# Recognition of Cas2 by a helical minibinder

Cas2 from *Succinimonas amylolytica* is a CRISPR-associated endonuclease. The site considered here is a face of β-strands and adjoining loops, where nonpolar side chains lie among charged and polar ones.

Target sequence: MNQYVPKNDNNCVYALVIYDIQSDKLRDKFAKMMEGFGYRVQFSAFEVFLPARKFNDLLKQIPKNMDLNRDSVRVYVLRADGKFIFFGQNVRIEKDSLIIL

Starting binder, 82 residues: EEPLDLSGPLAEDYRELLRLADRFSRRWEERLRRRGDVPAELIRSIREDLRQAYRRRARAAAGDPERLRAVLREARRWYARD

Folding the sequences together gives this model.
Amino acid sequence: MNQYVPKNDNNCVYALVIYDIQSDKLRDKFAKMMEGFGYRVQFSAFEVFLPARKFNDLLKQIPKNMDLNRDSVRVYVLRADGKFIFFGQNVRIEKDSLIIL
Amino acid sequence: EEPLDLSGPLAEDYRELLRLADRFSRRWEERLRRRGDVPAELIRSIREDLRQAYRRRARAAAGDPERLRAVLREARRWYARD
């Protein structure tokens, strides 16, 4: 499940996107895509504050701009729900401790 | 991932990058704790993830001194913004 819907559609989603993309070229392309949604806060990390529809657009774009077999992207939803959305491999978070969409 | 084990002229620069990564991740941890509404386990995961992002970039640059210096300069710029 790669889609997040807030309880109130008028609310914005505040999230951090942290990624580990192996190819330099693909990583730069991913970062360029992310600039359309938020701002970079450090290497391989962006902060977004988006209406729900734009946030769902971002979730659709993430897997199109990475190699799902080699890369990983973590989307940490920071509003009161504390949700974690995961794409790719190499990271496991205990499901009982987080809400995964 | 383990930190790179460097010697020579870039070892101090690499150690500084690791210190910046730790300080930056701690600042984010404090910022998230102040929100009061982020679960502690998620904060710990975010802090470690942010810390490793710097280490992954440094590891990728370790064979190229000019690239490693560029990584350090960018890290210092990000830290100065905060």

All structures and binding effects described here are computed predictions rather than experimental observations. Each step makes one or more swaps in the running best, the best binder design so far.

## 1. Asp49Arg + Tyr54Leu + Trp78Phe

In binder helix 2, Asp49 forms a salt bridge with target Arg74, and Tyr54 touches target Gln42 and Phe43. Trp78, in helix 3, covers target Arg40, Val41 and Gln42. The variant is expected to be a much weaker binder. It cannot be placed reliably on the target. Repulsion from Arg74 is plausible, but any of the swaps could contribute.

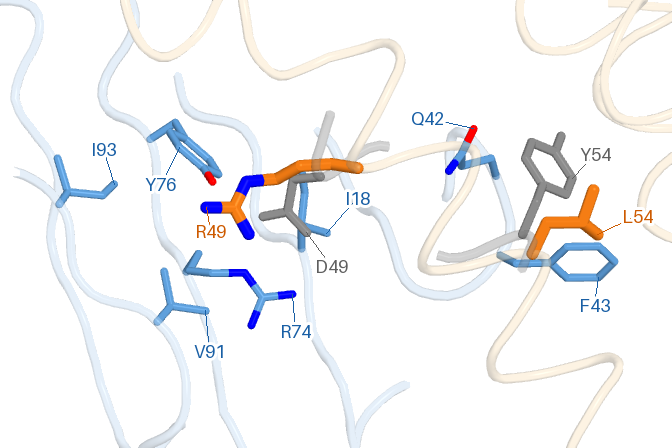
Asp49Arg and Tyr54Leu overlaid on the earlier pose near target Gln42, Phe43 and Arg74, with old side chains gray, new ones orange and target residues blue. Here and below, any dashes link polar atoms that lie close in one sampled model; some don't hold up in repeat predictions, and the text doesn't count them.

## 2. Asp49Ile

Besides its salt bridge, binder Asp49 hydrogen-bonds to target Tyr76 and touches target Ile18. Isoleucine here is expected to hurt greatly. It rests against Ile18 and Arg74 in a shifted pose but makes neither polar bond, suggesting that packing cannot replace the carboxylate.

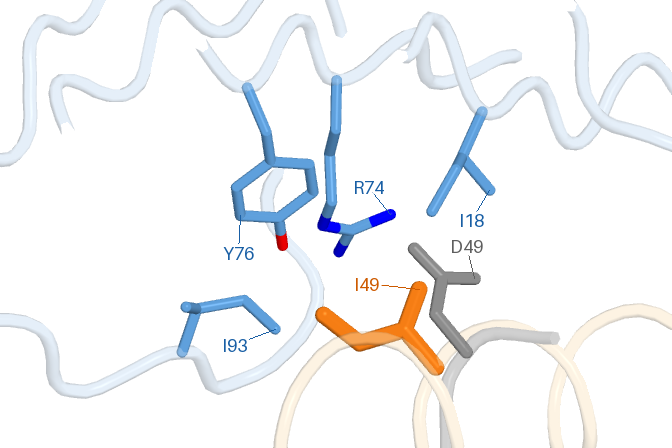
Asp49Ile beside target Ile18, Arg74 and Tyr76.

## 3. Leu50Val

Leu50, in binder helix 2, lies against target Ile18 and Gln42, with a backbone hydrogen bond to the latter. A much weaker binder is expected from this swap. Valine keeps both neighbours, but the hydrogen bond disappears and the binder moves. Its shorter, β-branched side chain probably fills the space less well.

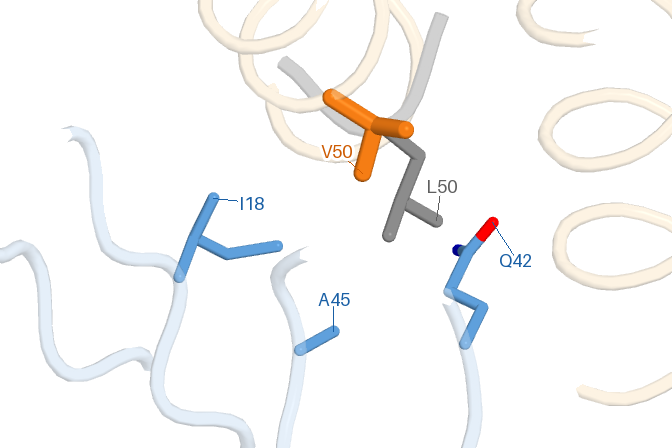
Leu50Val with target Ile18, Gln42 and Ala45.

## 4. Val38Leu + Leu42Met + Leu50Met

Val38, in a binder loop, touches target Leu78. In helix 2, Leu42 meets target Tyr76 and Gly82, and Leu50 meets target Ile18 and Gln42. Together the swaps are expected to help, and this variant replaces the start as the running best.

In an adjusted pose, Leu38 adds target Arg79, Met42 adds target Val77, Leu78 and Phe84, and Met50 adds target Leu16 and Ala45. Binder Ser45 also gains a hydrogen bond to Tyr76. Longer nonpolar side chains seem to cover the strands more fully, although this step does not separate their effects.

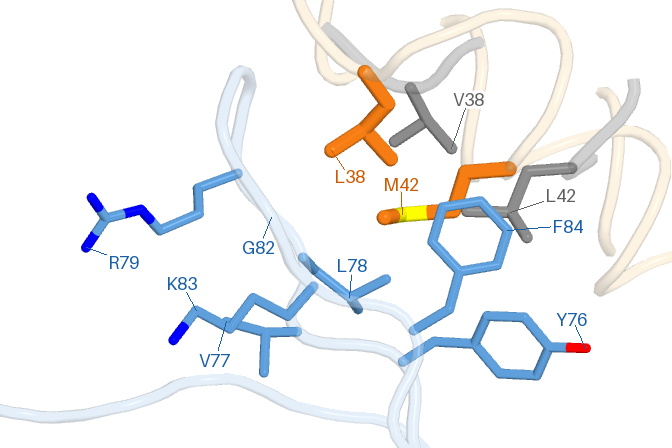
Leu42Met and Val38Leu near target Tyr76, Leu78, Arg79 and Phe84.

## 5. Leu18Tyr + Leu32Phe + Glu74Leu

In binder helix 1, Leu18 grazes target Ile99 and Leu32 contacts target Leu78. Glu74, in helix 3, leans on target Phe43. The combination is expected to hurt severely. Phe32 additionally reaches target Leu16, but Tyr18 finds no lasting partner, and binder Met42 loses target Val77 and Leu78 as the pose changes. Added bulk may displace existing packing.

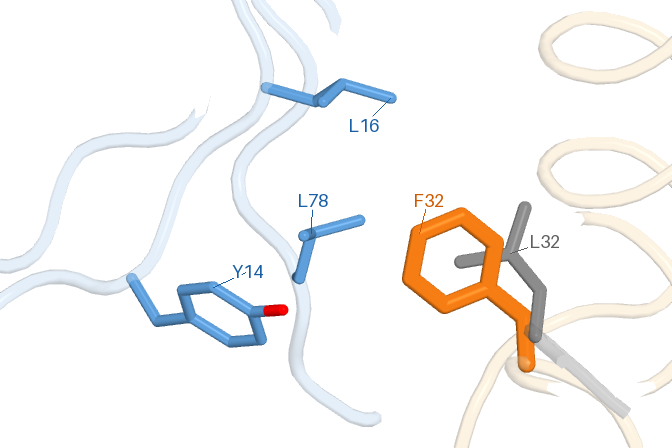
Leu32Phe among target Tyr14, Leu16 and Leu78.

## 6. Leu38Tyr + Met42Phe + Ser45Trp

Binder Leu38 and Met42 both touch target Leu78, while Ser45, in helix 2, hydrogen-bonds to target Tyr76 and Arg92. This design is expected to be a far weaker binder. The pose moves, and none of the new rings keeps a consistent target contact. Together they are probably too large for this patch.

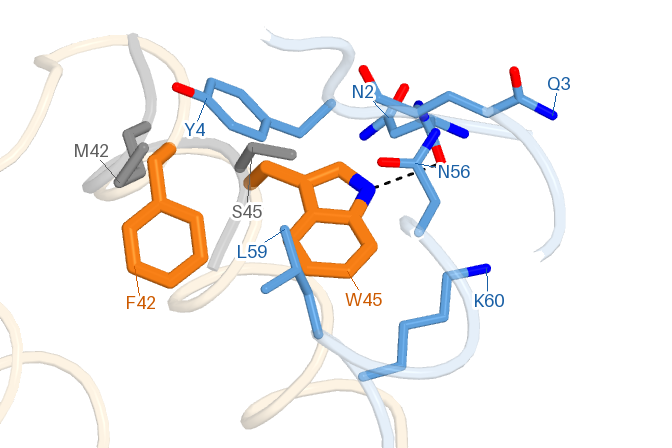
Met42Phe and Ser45Trp, with the old binder overlaid on the new pose, near target Tyr4, Asn56 and Leu59.

## 7. Met50Leu

Binder Met50 touches target Leu16, Ile18, Gln42 and Ala45. Restoring leucine is expected to make little difference, and the running best keeps methionine. Leucine gives up Leu16 and Ala45 but retains the backbone hydrogen bond to Gln42. The predicted gain in step 4 therefore probably comes mainly from binder position 38, position 42 or both.

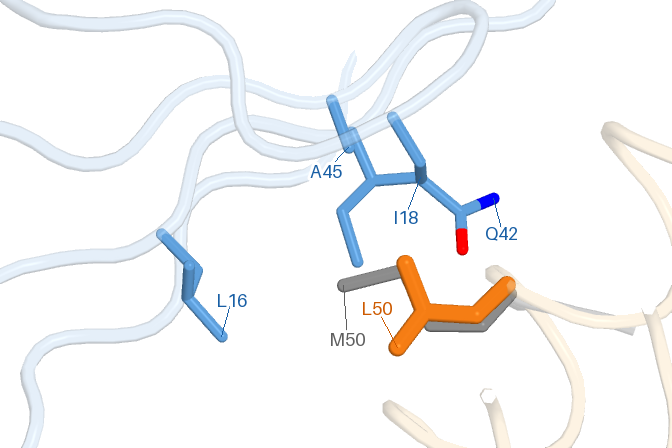
Met50Leu with target Leu16, Ile18, Gln42 and Ala45.

## 8. Met50Gln

The same binder methionine, whose target neighbours are mostly nonpolar, becomes a polar residue of similar length. The swap is expected to hurt badly. No dependable pose emerges, so contacts cannot explain the result. One likely cost is stripping water from an amide without supplying enough hydrogen-bond partners.

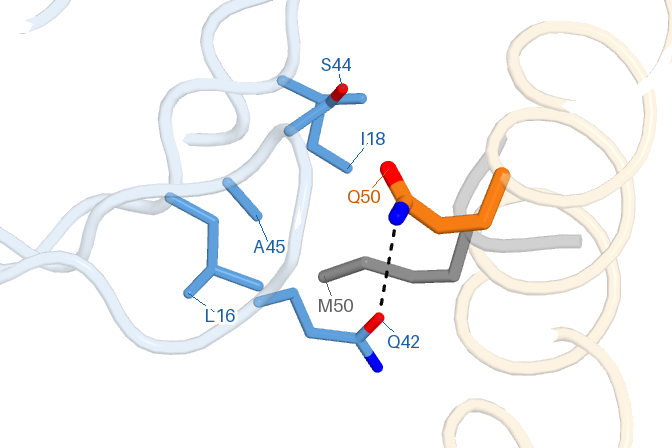
Met50Gln with target Leu16, Ile18 and Gln42.

## 9. Ile46Val

Ile46, in binder helix 2, sits against target Leu16 and Tyr76. Binding is expected to stay about the same, so isoleucine remains. Valine reaches both residues, which suggests that the extra methyl group contributes little.

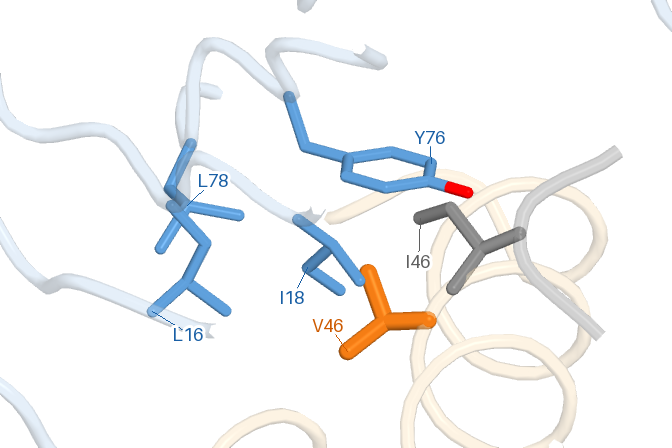
Ile46Val near target Leu16 and Tyr76.

## 10. Pro3Asp

Pro3, in the binder's N-terminal loop, has no persistent contact with the target. The swap is expected to be neutral and is not carried forward. Aspartate finds no partner either, as befits a position outside the interface.

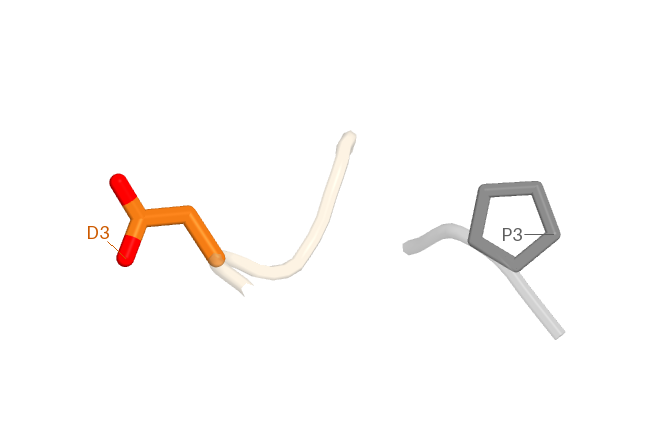
Pro3Asp, with the old binder overlaid on the new pose and no target residue close enough to draw.

## 11. Met42Arg + Ser45Lys + Trp78Tyr

Binder Met42 spreads across the patch around target Leu78 and Phe84, Ser45 bonds to target Tyr76 and Arg92, and Trp78 covers target Arg40 through Gln42. The result is expected to be a much weaker binder. Its placement is uncertain. Positive charges on a nonpolar patch and near Arg92 may be costly, as may losing tryptophan.

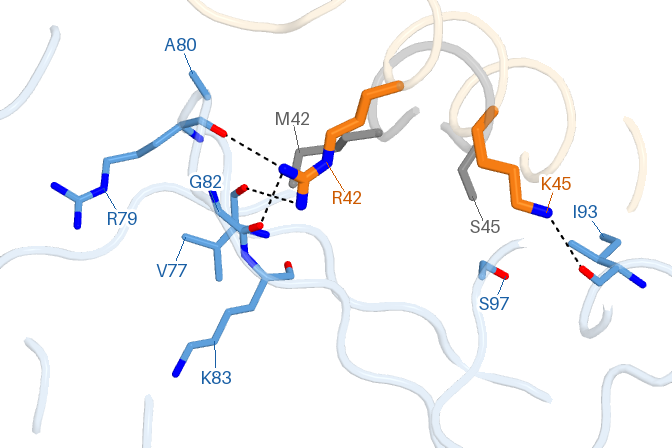
Met42Arg and Ser45Lys with target Val77, Arg79 and Lys83.

## 12. Tyr54Ile

Tyr54, in binder helix 2, rests on target Gln42 and Phe43. The isoleucine variant is expected to be a stronger binder and becomes the running best.

Ile54 has the same neighbours. Elsewhere, backbone hydrogen bonds appear between binder Ser45 and target Arg92, and between binder Arg56 and target Tyr19, although binder Glu41 nears the like-charged target Glu94. The local contacts do not explain the gain; isoleucine's compact shape may let the helix settle better.

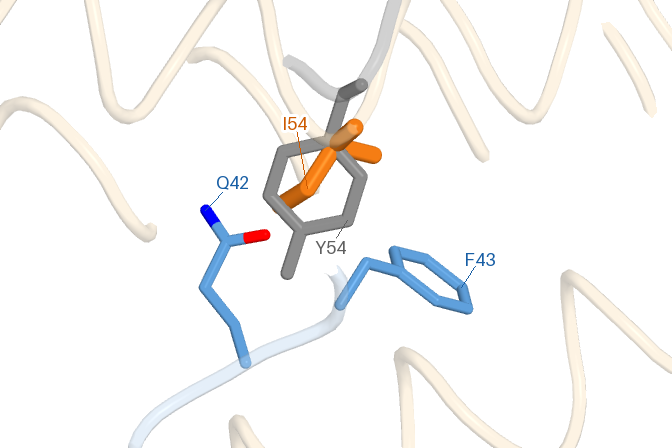
Tyr54Ile beside target Gln42 and Phe43.

## 13. Arg56Phe + Arg57Gln + Trp78Phe

Arg56, in binder helix 2, forms a salt bridge with target Asp20 as well as its bond to target Tyr19. Binder Arg57 and Trp78 both touch target Phe43. These swaps are expected to hurt greatly, and they leave no trustworthy pose. Phenylalanine cannot reproduce Arg56's polar bonds and offers less surface than Trp78, so several losses may combine.

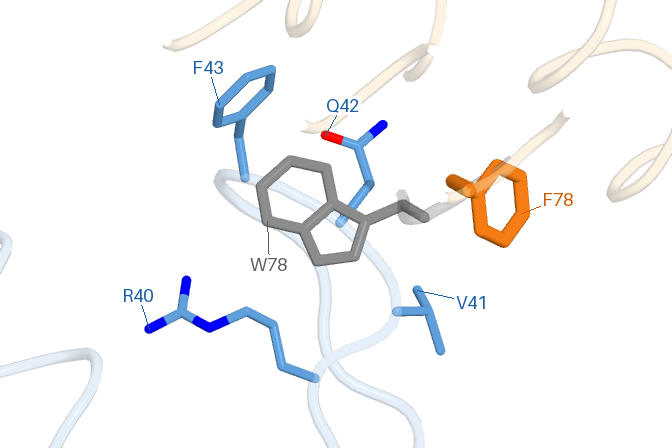
Trp78Phe overlaid on the earlier pose, with target Arg40, Val41, Gln42 and Phe43.

## 14. Asp37Gly + Arg56Asn + Glu74Asp

Asp37, in a binder loop, touches target Ala80, Arg56 pairs with target Asp20, and Glu74 contacts target Phe43. A far weaker binder is expected. Gly37 makes a backbone hydrogen bond with Ala80, and Asn56 hydrogen-bonds to Asp20, but the charge pairing is gone and Asp74 scarcely reaches Phe43. Binder Met50 also loses its bond to target Gln42. The new contacts apparently fail to offset these losses.

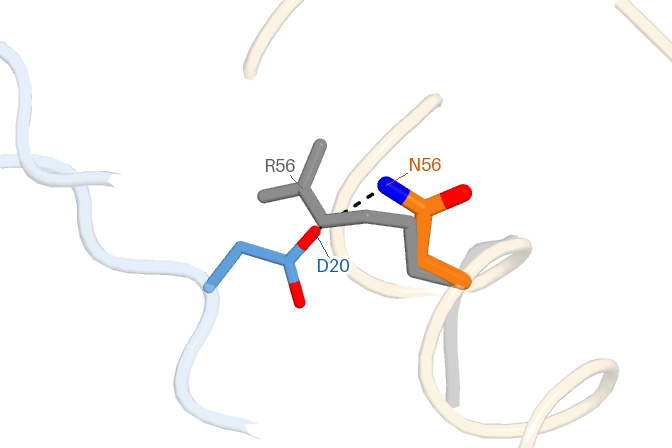
Arg56Asn near target Asp20, with the old binder overlaid on the new pose.

## 15. Ala75Val

Ala75, in binder helix 3, lies against target Phe43. Enlarging it is expected to hurt. Valine still meets the ring, but the binder shifts and its Leu32 parts from target Leu78. A small side chain here probably allows a closer fit across the site.

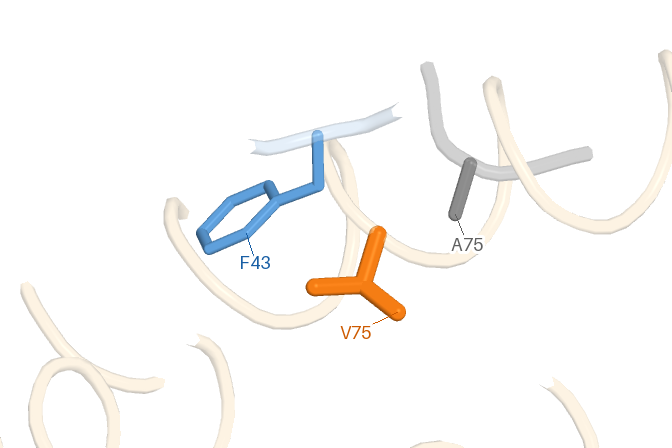
Ala75Val against target Phe43.

## 16. Asp37Gly

Binder Asp37, the loop residue touching target Ala80, now changes alone. This variant is expected to be a weaker binder, though by less than in step 14. Glycine only brushes target Arg79 and Ala80. Binder Arg35 loses its bond to the backbone of target Leu78, and Met42 loses target Val77 and Phe84. Glycine's flexibility may loosen the loop that positions both residues.

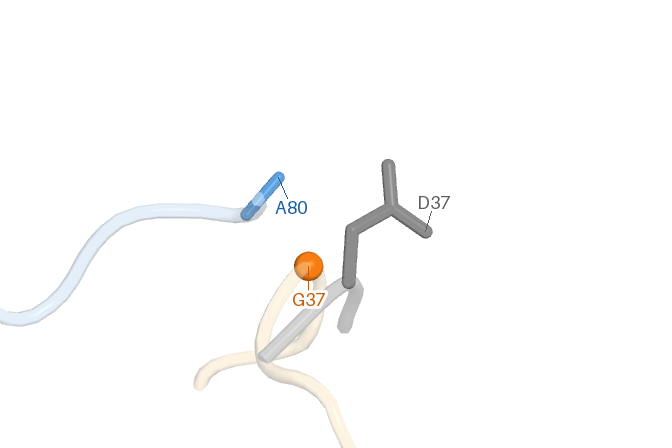
Asp37Gly beside target Ala80.

## 17. Arg35Leu + Asp37Trp + Asp49Phe

Arg35, in binder helix 1, lies on target Tyr14 and bonds to target Leu78. Asp37 touches target Ala80, and Asp49 forms salt bridges with target Arg74 and Arg92. The set is expected to hurt severely. Trp37 and Phe49 each spread over a broad patch, but the bridges and Arg35's bond vanish, and Leu35 hardly meets Tyr14. As in step 2, packing seems a poor substitute for matched polar groups.

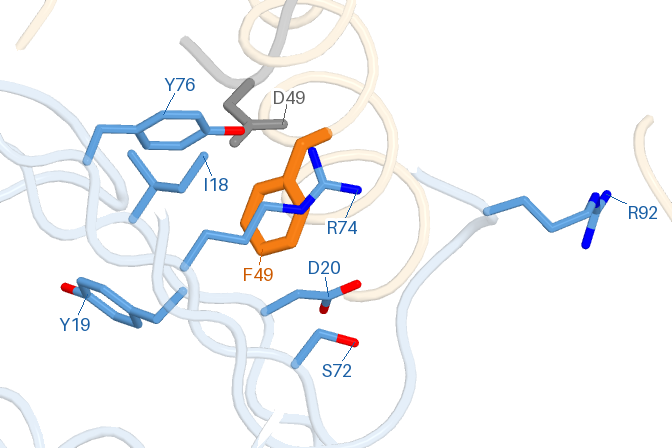
Asp49Phe among target Ile18, Asp20, Arg74 and Arg92.

## 18. Glu41Lys + Ile54Leu + Arg56Tyr

In binder helix 2, Glu41 touches target Phe84 and hydrogen-bonds to target Ser97 near Glu94. Ile54 contacts target Gln42 and Phe43, and Arg56 pairs with target Asp20. The variant is expected to be a much weaker binder. No reliable complex is available to show why. Any relief of repulsion at position 41 may be outweighed by the lost salt bridge or altered packing.

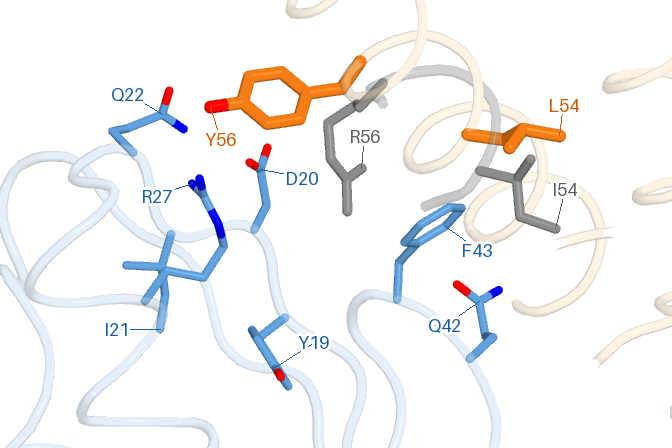
Arg56Tyr and Ile54Leu overlaid on the earlier pose, near target Tyr19, Asp20, Gln42 and Phe43.

## The final design

The best design is that of step 12, carrying Val38Leu + Leu42Met + Leu50Met + Tyr54Ile. It is expected to be a much stronger binder than the start, and its interface is predicted with confidence.

Final sequence: EEPLDLSGPLAEDYRELLRLADRFSRRWEERLRRRGDLPAEMIRSIREDMRQAIRRRARAAAGDPERLRAVLREARRWYARD

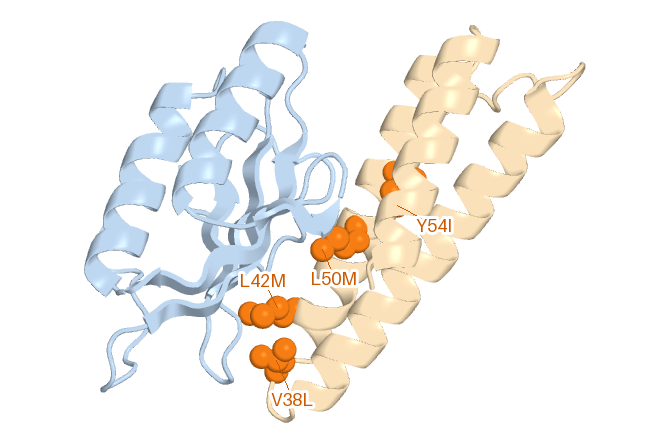
The whole final complex, with the target pale blue, the binder pale orange and side chains that differ from the start as orange spheres.

## What this target wants

The predictions favor aliphatic side chains along binder helix 2 and the preceding loop. Leu38 and Met42 together cover the patch around target Leu78. Position 50 accepts methionine or leucine, but not shorter valine or polar glutamine, while position 46 tolerates isoleucine or valine. Beside target Phe43, isoleucine is preferred to tyrosine at 54, and alanine to valine at 75.

They also favor matched charges, most clearly binder Asp49 facing target Arg74 and Arg92. Binder Arg56, paired with target Asp20, and Trp78 also look worth keeping, although both are changed only alongside other swaps. The predictions disfavor glycine at 37, a nonpolar residue at 49, and clusters of aromatic or positively charged side chains around 42 and 45.